The starting design is a 67-residue minibinder that rests its third and fourth strands, with nearby loops, against a largely hydrophobic run of strands on an avidin family protein from Rhodobacterales. All structures and binding changes described here are computed predictions, not experimental observations.

Target sequence: MYFLARISAGLALALCPVAATAFDSGGTGYGVSSSEVMPIHDGLVLVKVSSEYSRFETDDPDSPMASATGPCWGTMVIDQGVVSGGGNCHYTDADGDMVAMSWTAQGMSEGRTQGVWEVMGGTGKWANAQGSGTFNGGGQGADYTNIVTGEMTLE

Starting binder sequence: SDDIEVRVRRLEDANPDFVQIDVEAADGEPLMAFANLSDDRETATVYVFDANLKLVDIQEVEVEVVD

Computed backbone of the complex, before any changes:
Amino acid sequence: MYFLARISAGLALALCPVAATAFDSGGTGYGVSSSEVMPIHDGLVLVKVSSEYSRFETDDPDSPMASATGPCWGTMVIDQGVVSGGGNCHYTDADGDMVAMSWTAQGMSEGRTQGVWEVMGGTGKWANAQGSGTFNGGGQGADYTNIVTGEMTLE
Amino acid sequence: SDDIEVRVRRLEDANPDFVQIDVEAADGEPLMAFANLSDDRETATVYVFDANLKLVDIQEVEVEVVD
């Protein structure tokens, strides 16, 4: 007398690669920056900021961010030594696909601004992009740099 | 202030909207600065912050054009 296991899991689901694997999106952005300072008093200063990235040197050379360029802009508030504010970025890659990000300033030290960024969405390969990380932006000489950490998924 | 040296420079052929700002305290305290450029981009008003992010100096300087 044989008992046969009749429940073969016939769920031959379509082969899915590992879905939504995060990739390292960190590196160093290079570009230019400008500001417009609007002081109220020595403990309260507002700053409009803008930057334009012409090159990303990504930590992972296969990062989809490797060809991204474009502007970031926003406002920072320095209030009794506390930094707040934020803005947005609009990047375009070599394929013409676009990604939007938001950023929030959290501090300033060593002549640089620190904060966090988050993906808002995009087009093409960025349509379902999600991600977040940190930034540390500032300049030496005429060149603005931004040291970026984080991860993204494109799914 | 005579305790804080401020210089604003750009390359001769660079976009004049983008300048390098250098600030240095006599005692070596780390500083941070931002600048407003004049409409003709020949001068800058530089706002200098100490390590506690208090505005401690405001200087108007000429933008130096360098090769």

On the binder's third strand, M32 and F34 meet nonpolar target side chains, while A35 and N36 hydrogen-bond to target S35 and V37. Binder Y47 and F49 extend the interface along the fourth strand, and loop residues F18, L53, K54 and L55 line its margins. This design is the first baseline; every swap is made in the binder and judged against the baseline of the moment.

In the presence of F18->V, predicted binding to the target is diminished. The loop phenylalanine lies across target V32, S33 and S34, whereas valine keeps only V32 and picks up G141. Binder A35 also loses its hydrogen bond, suggesting that the broad ring helps seat this edge.

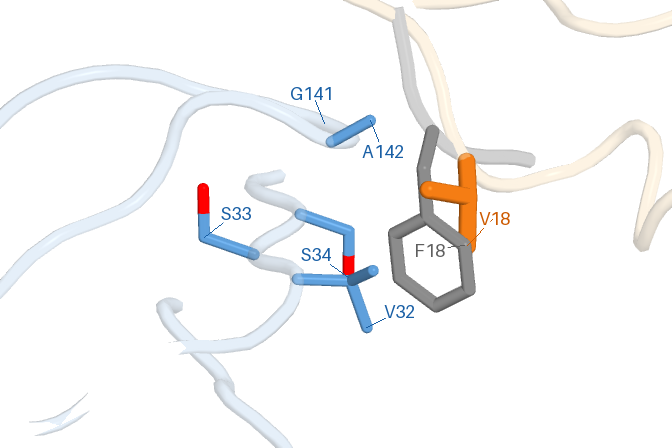
F18->V is shown near target V32, S33, S34 and G141, with the old side chain gray, the new one orange and target residues blue. Dashes in these pictures mark polar contacts in a single prediction; the text goes by what most predictions agree on, which may be fewer bonds.

All told, the Q20->E + Y47->I variant is predicted to bind much more weakly. On the second strand, glutamate shifts position 20 from target G141 to Q140, while isoleucine retains the tyrosine's partners, target V37 and P39. Elsewhere, binder F34 loses target M76 and binder A35 its hydrogen bond. Either the added charge or the missing ring could be responsible.

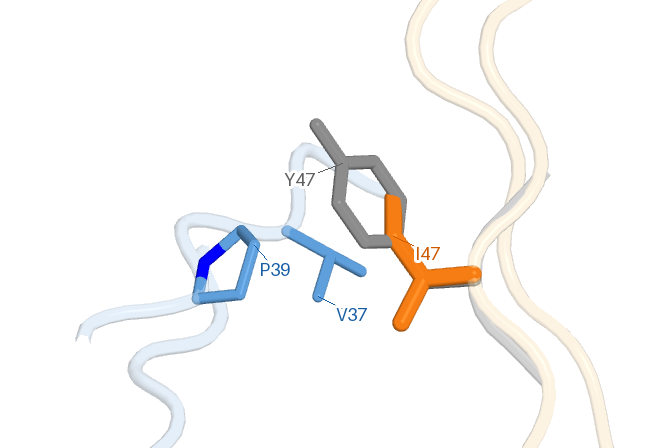
Y47->I is shown beside target V37 and P39.

For F18->R, the computed effect on binding is unfavorable. Arginine touches target V32 but gives up S33 and S34, as valine does. A long, charged chain therefore seems no more able than a short, branched one to replace a flat ring here.

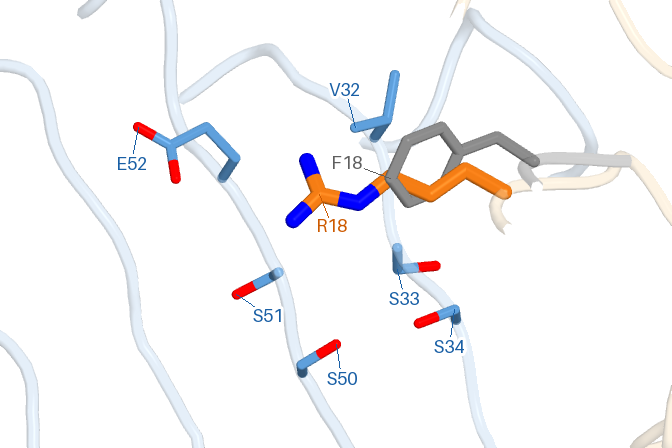
F18->R is shown near target V32, S33, S34 and E52.

With F49->K present, modelled binding is sharply diminished. The fourth-strand phenylalanine sits against target V45 and I78, and the lysine variant cannot be placed on the target with confidence. Those aliphatic residues offer nothing to compensate a buried charge, a likely cost on top of losing the ring.

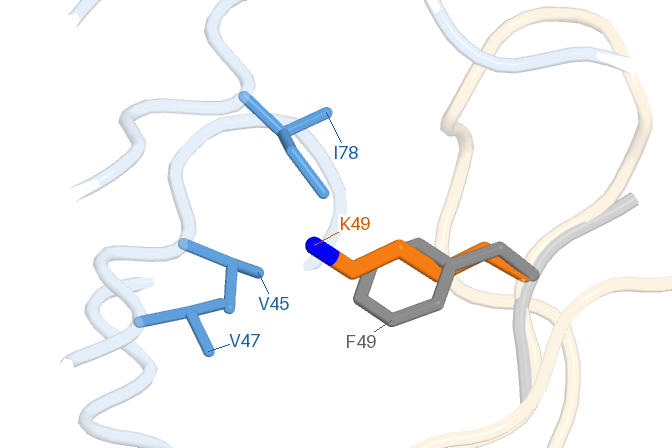
F49->K is overlaid on the baseline pose beside target V45, V47 and I78.

Overall, the N36->P + L53->V variant is expected to bind far more weakly. Proline still touches target V37 but cannot donate asparagine's hydrogen bond to its backbone, and the neighboring bond from binder A35 disappears too. In the loop, valine keeps target G81 and M108 and adds I78. Distortion of the third strand by proline is plausible, although the swaps are not separated.

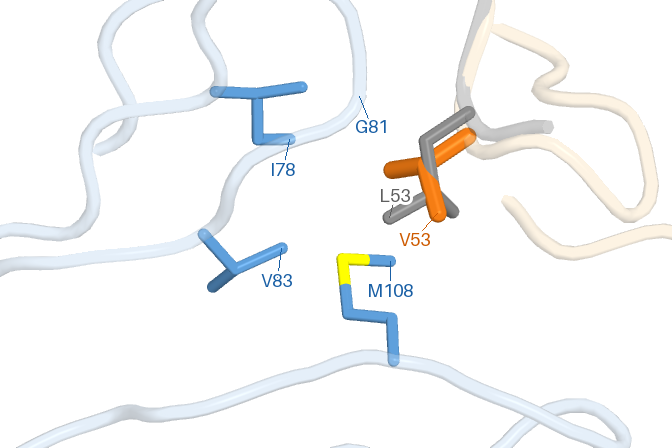
L53->V is shown among target I78, G81, V83 and M108.

The swap F49->T is predicted to be strongly unfavorable. Where phenylalanine covers target V45 and I78, threonine yields no reliable bound arrangement. Because threonine is neutral, charge alone cannot explain this position's sensitivity; the loss of a large nonpolar ring fits both it and lysine.

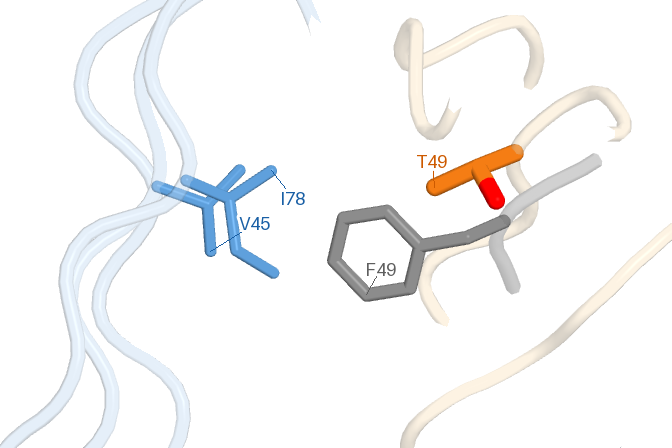
F49->T is shown beside target V45 and I78.

In the presence of F49->W + N52->L, predicted binding is enhanced, and this variant becomes the baseline. Tryptophan presents a larger ring system to the same target residues, V45 and I78, while loop position 52 only grazes target G81 before and after. The gain comes despite the loss of two polar links to target D42, a salt bridge from binder K54 and a backbone hydrogen bond from binder L55. Fuller hydrophobic coverage may be the reason, but this pair alone cannot apportion credit.

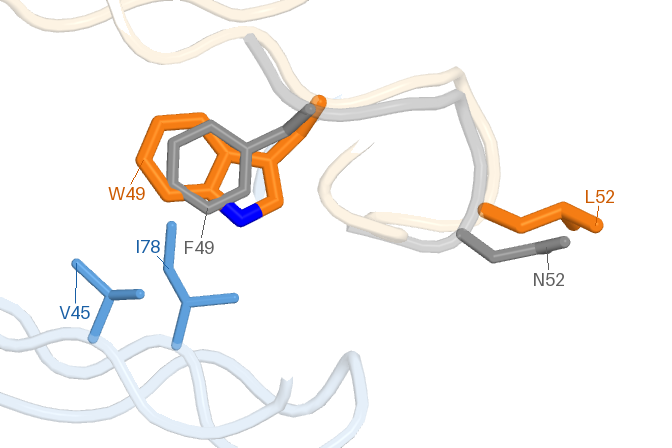
F49->W + N52->L is shown with target V45 and I78.

Taken as a whole, the V19->K + F34->I variant has much weaker computed binding. Loop position 19 loses its backbone hydrogen bond to target G141. On the third strand, isoleucine keeps target V47 and gains V37 but no longer reaches S35, M76 or M108. Both losses could matter, and renewed contact with target D42 does not offset them.

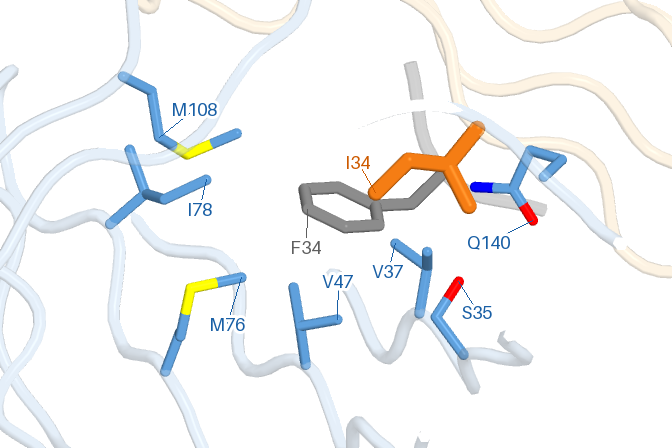
F34->I is shown among target V37, V47, M76 and M108.

For A14->D + Q20->P, the prediction is unfavorable. Loop position 14 has no lasting contact in either form. Glutamine 20 skims the target from Q140 to D143, whereas proline settles on target A142, and binder F18 trades target S34 for S50 and S51. Proline may reshape the second strand, though an indirect effect of the aspartate remains possible.

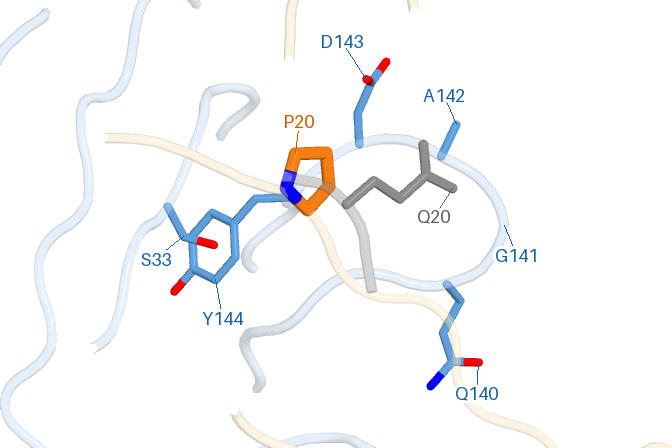
Q20->P is shown beside target Q140, G141, A142 and D143.

With L11->A + L55->F in place, modelled binding is greatly diminished. First-strand position 11 makes no persistent target contact, and loop position 55 touches target D42 as either residue. The contacts do not explain this drop.

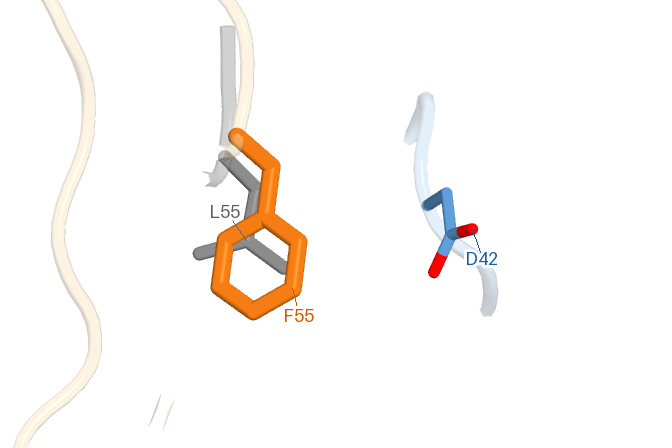
L55->F is shown beside target D42.

All told, the N36->F variant is predicted to bind far more weakly. Asparagine on the third strand hydrogen-bonds to the backbone of target V37, and with phenylalanine no dependable complex emerges. Like proline, its side chain cannot make that bond, which suggests that this site needs a small polar partner despite its hydrophobic surroundings.

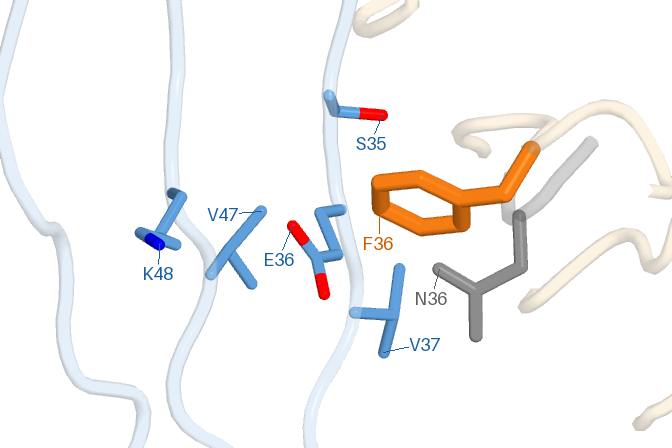
N36->F is overlaid on the baseline pose near target S35, E36 and V37.

The computed effect of I21->T is unfavorable. Isoleucine on the second strand leans on target Q140, a contact that the smaller, more polar threonine does not sustain. Binder L55 also parts from target D42, so nonpolar bulk at position 21 may help set the binder's overall seating.

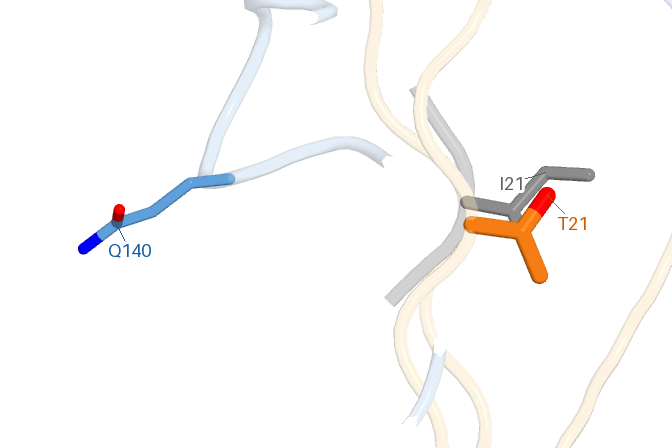
I21->T is shown beside target Q140.

In the presence of L52->Q, predicted binding is enhanced, and Q52 joins W49 in the baseline. Both leucine and glutamine merely brush target G81, so the contacts leave the gain unexplained. A polar amide may simply suit this peripheral loop better than a hydrocarbon side chain.

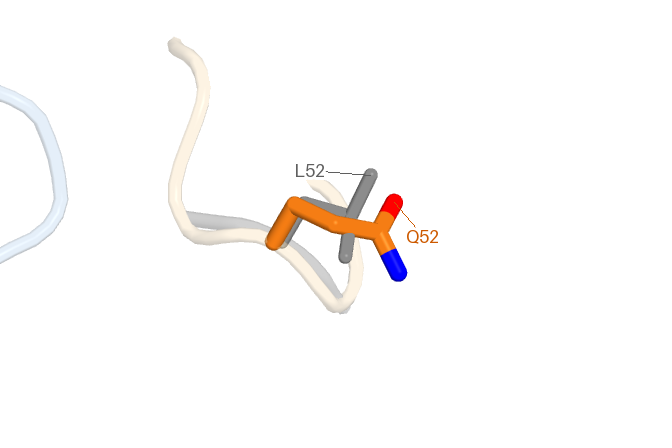
L52->Q is shown with no target residue close enough to be drawn.

Overall, the W49->A variant is expected to bind much more weakly. A methyl group replaces the indole lying on target V45 and I78, and the binder's placement becomes uncertain. As with lysine and threonine, the probable cause is removal of the aromatic cover from this patch.

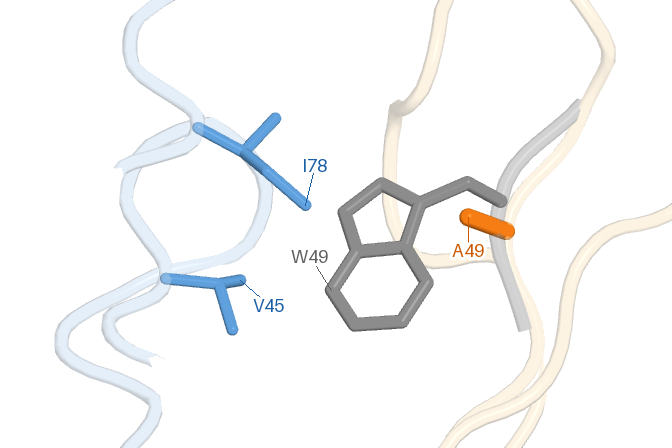
W49->A is shown beside target V45 and I78.

The pair L31->P + F34->V is predicted to be highly unfavorable. In the baseline, loop residue L31 lightly contacts target G111, while binder F34 engages target V47, M76 and M108. The variant has no trustworthy bound position. Valine may be too short to span that cluster, and proline may strain the approach to the third strand.

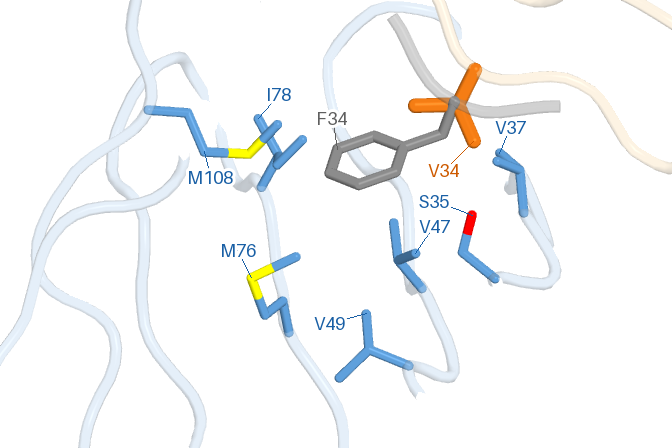
F34->V is shown among target V47, M76, I78 and M108.

With W49->F present, computed binding is sharply diminished. Phenylalanine still meets target V45 and I78, and binder K54 even regains its salt bridge to target D42. This reversion isolates position 49 and supports a contribution from tryptophan itself. Its broader surface apparently counts for more than the salt bridge, a kind of interaction that water often weakens at an interface's rim.

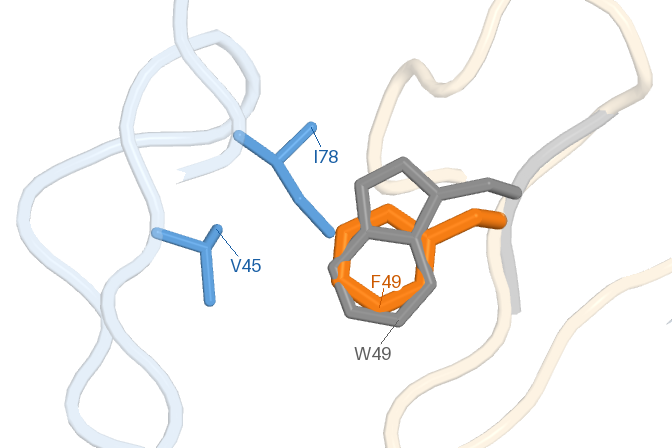
W49->F is shown beside target V45 and I78.

In sum, the M32->R variant is modelled as binding far more weakly. Third-strand methionine fits against target M108, G111 and R112, but the arginine variant finds no convincing placement. The swap would put a positive charge beside a nonpolar methionine and another arginine, so both desolvation and repulsion are plausible penalties.

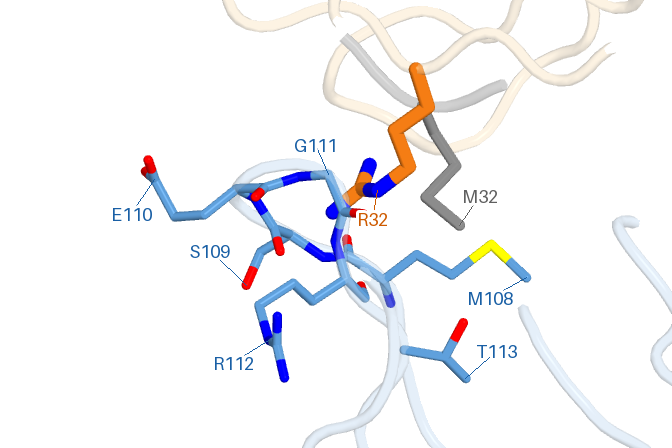
M32->R is overlaid on the baseline pose near target M108, G111 and R112.

For F34->V + L53->Y, the predicted effect is strongly unfavorable. Binder F34 and loop residue L53 converge on target M108 in the baseline, and with both replaced the complex cannot be modelled reliably. Valine may leave a gap, or tyrosine may crowd target G81. Every variant lacking F34 fares much worse, although each carries a second swap.

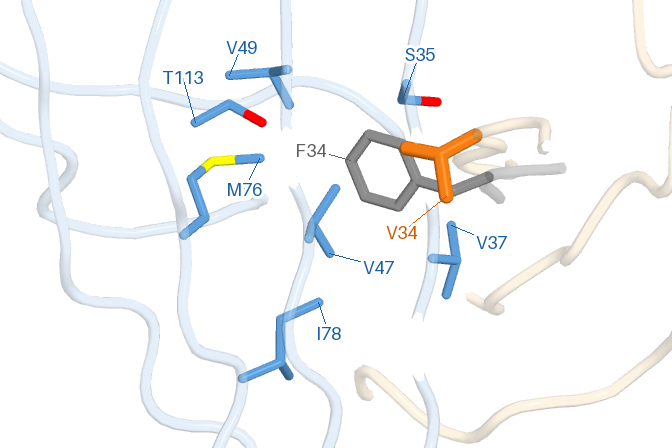
F34->V is shown among target V37, V47, M76 and I78.

In the presence of A35->L + Y47->L, expected binding is greatly diminished. In the baseline, the backbone of binder A35 bonds to target S35, and binder Y47 covers target V37 and P39; the variant's position is unresolved. Extra bulk could disturb the third strand's close approach, while leucine, like isoleucine earlier, removes a flat ring from the fourth. Their separate effects are unknown.

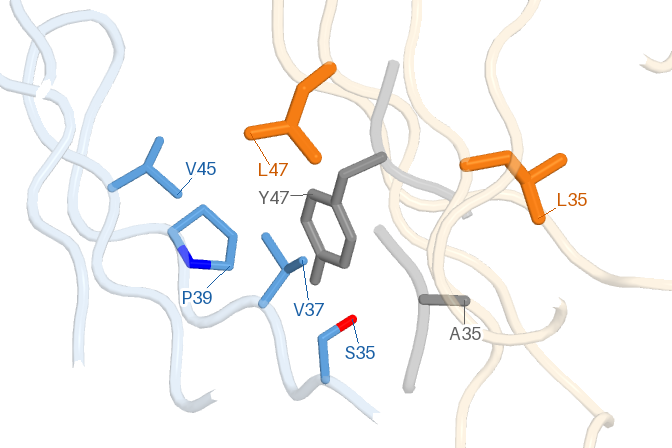
A35->L + Y47->L is shown with target S35, V37, P39 and V45.

The best design carries F49->W + N52->Q relative to the start. It is predicted to bind far better than the starting design, and its interface is modelled with confidence.

Final binder sequence: SDDIEVRVRRLEDANPDFVQIDVEAADGEPLMAFANLSDDRETATVYVWDAQLKLVDIQEVEVEVVD

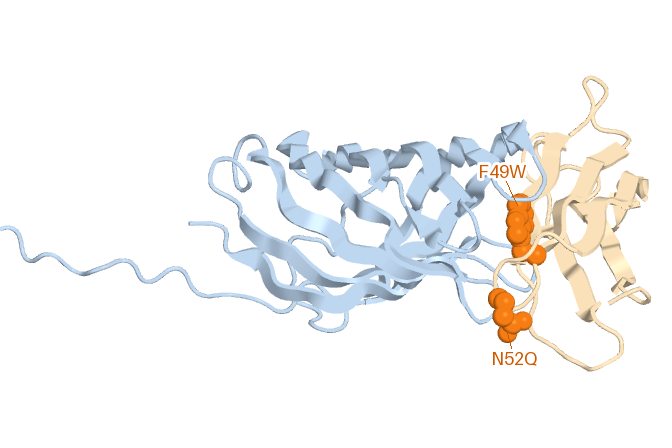
The whole final complex is shown with the target pale blue, the binder pale orange and the changed side chains, W49 and Q52, as orange spheres.

The predictions favor a binder that covers this target's nonpolar strands with broad side chains while keeping hydrogen bonds alongside them. The clearest preference is for tryptophan at binder position 49, over target V45 and I78; phenylalanine does much less well, and small or charged residues leave no reliable complex. Single swaps also support an aromatic ring at binder position 18, nonpolar bulk at 21, an uncharged methionine at 32, and asparagine at 36 to bond with the backbone of target V37. At the periphery, glutamine is preferred to leucine at 52.

Paired swaps argue, less directly, for keeping binder F34 against target V47, M76 and M108, together with the binder's small A35 and aromatic Y47, and for keeping proline out of its contacting strands. Above all, the predictions disfavor shrinking the interface's aromatic side chains, placing positive charge against the target's hydrophobic patches, or exchanging the hydrogen-bonding asparagine for nonpolar bulk.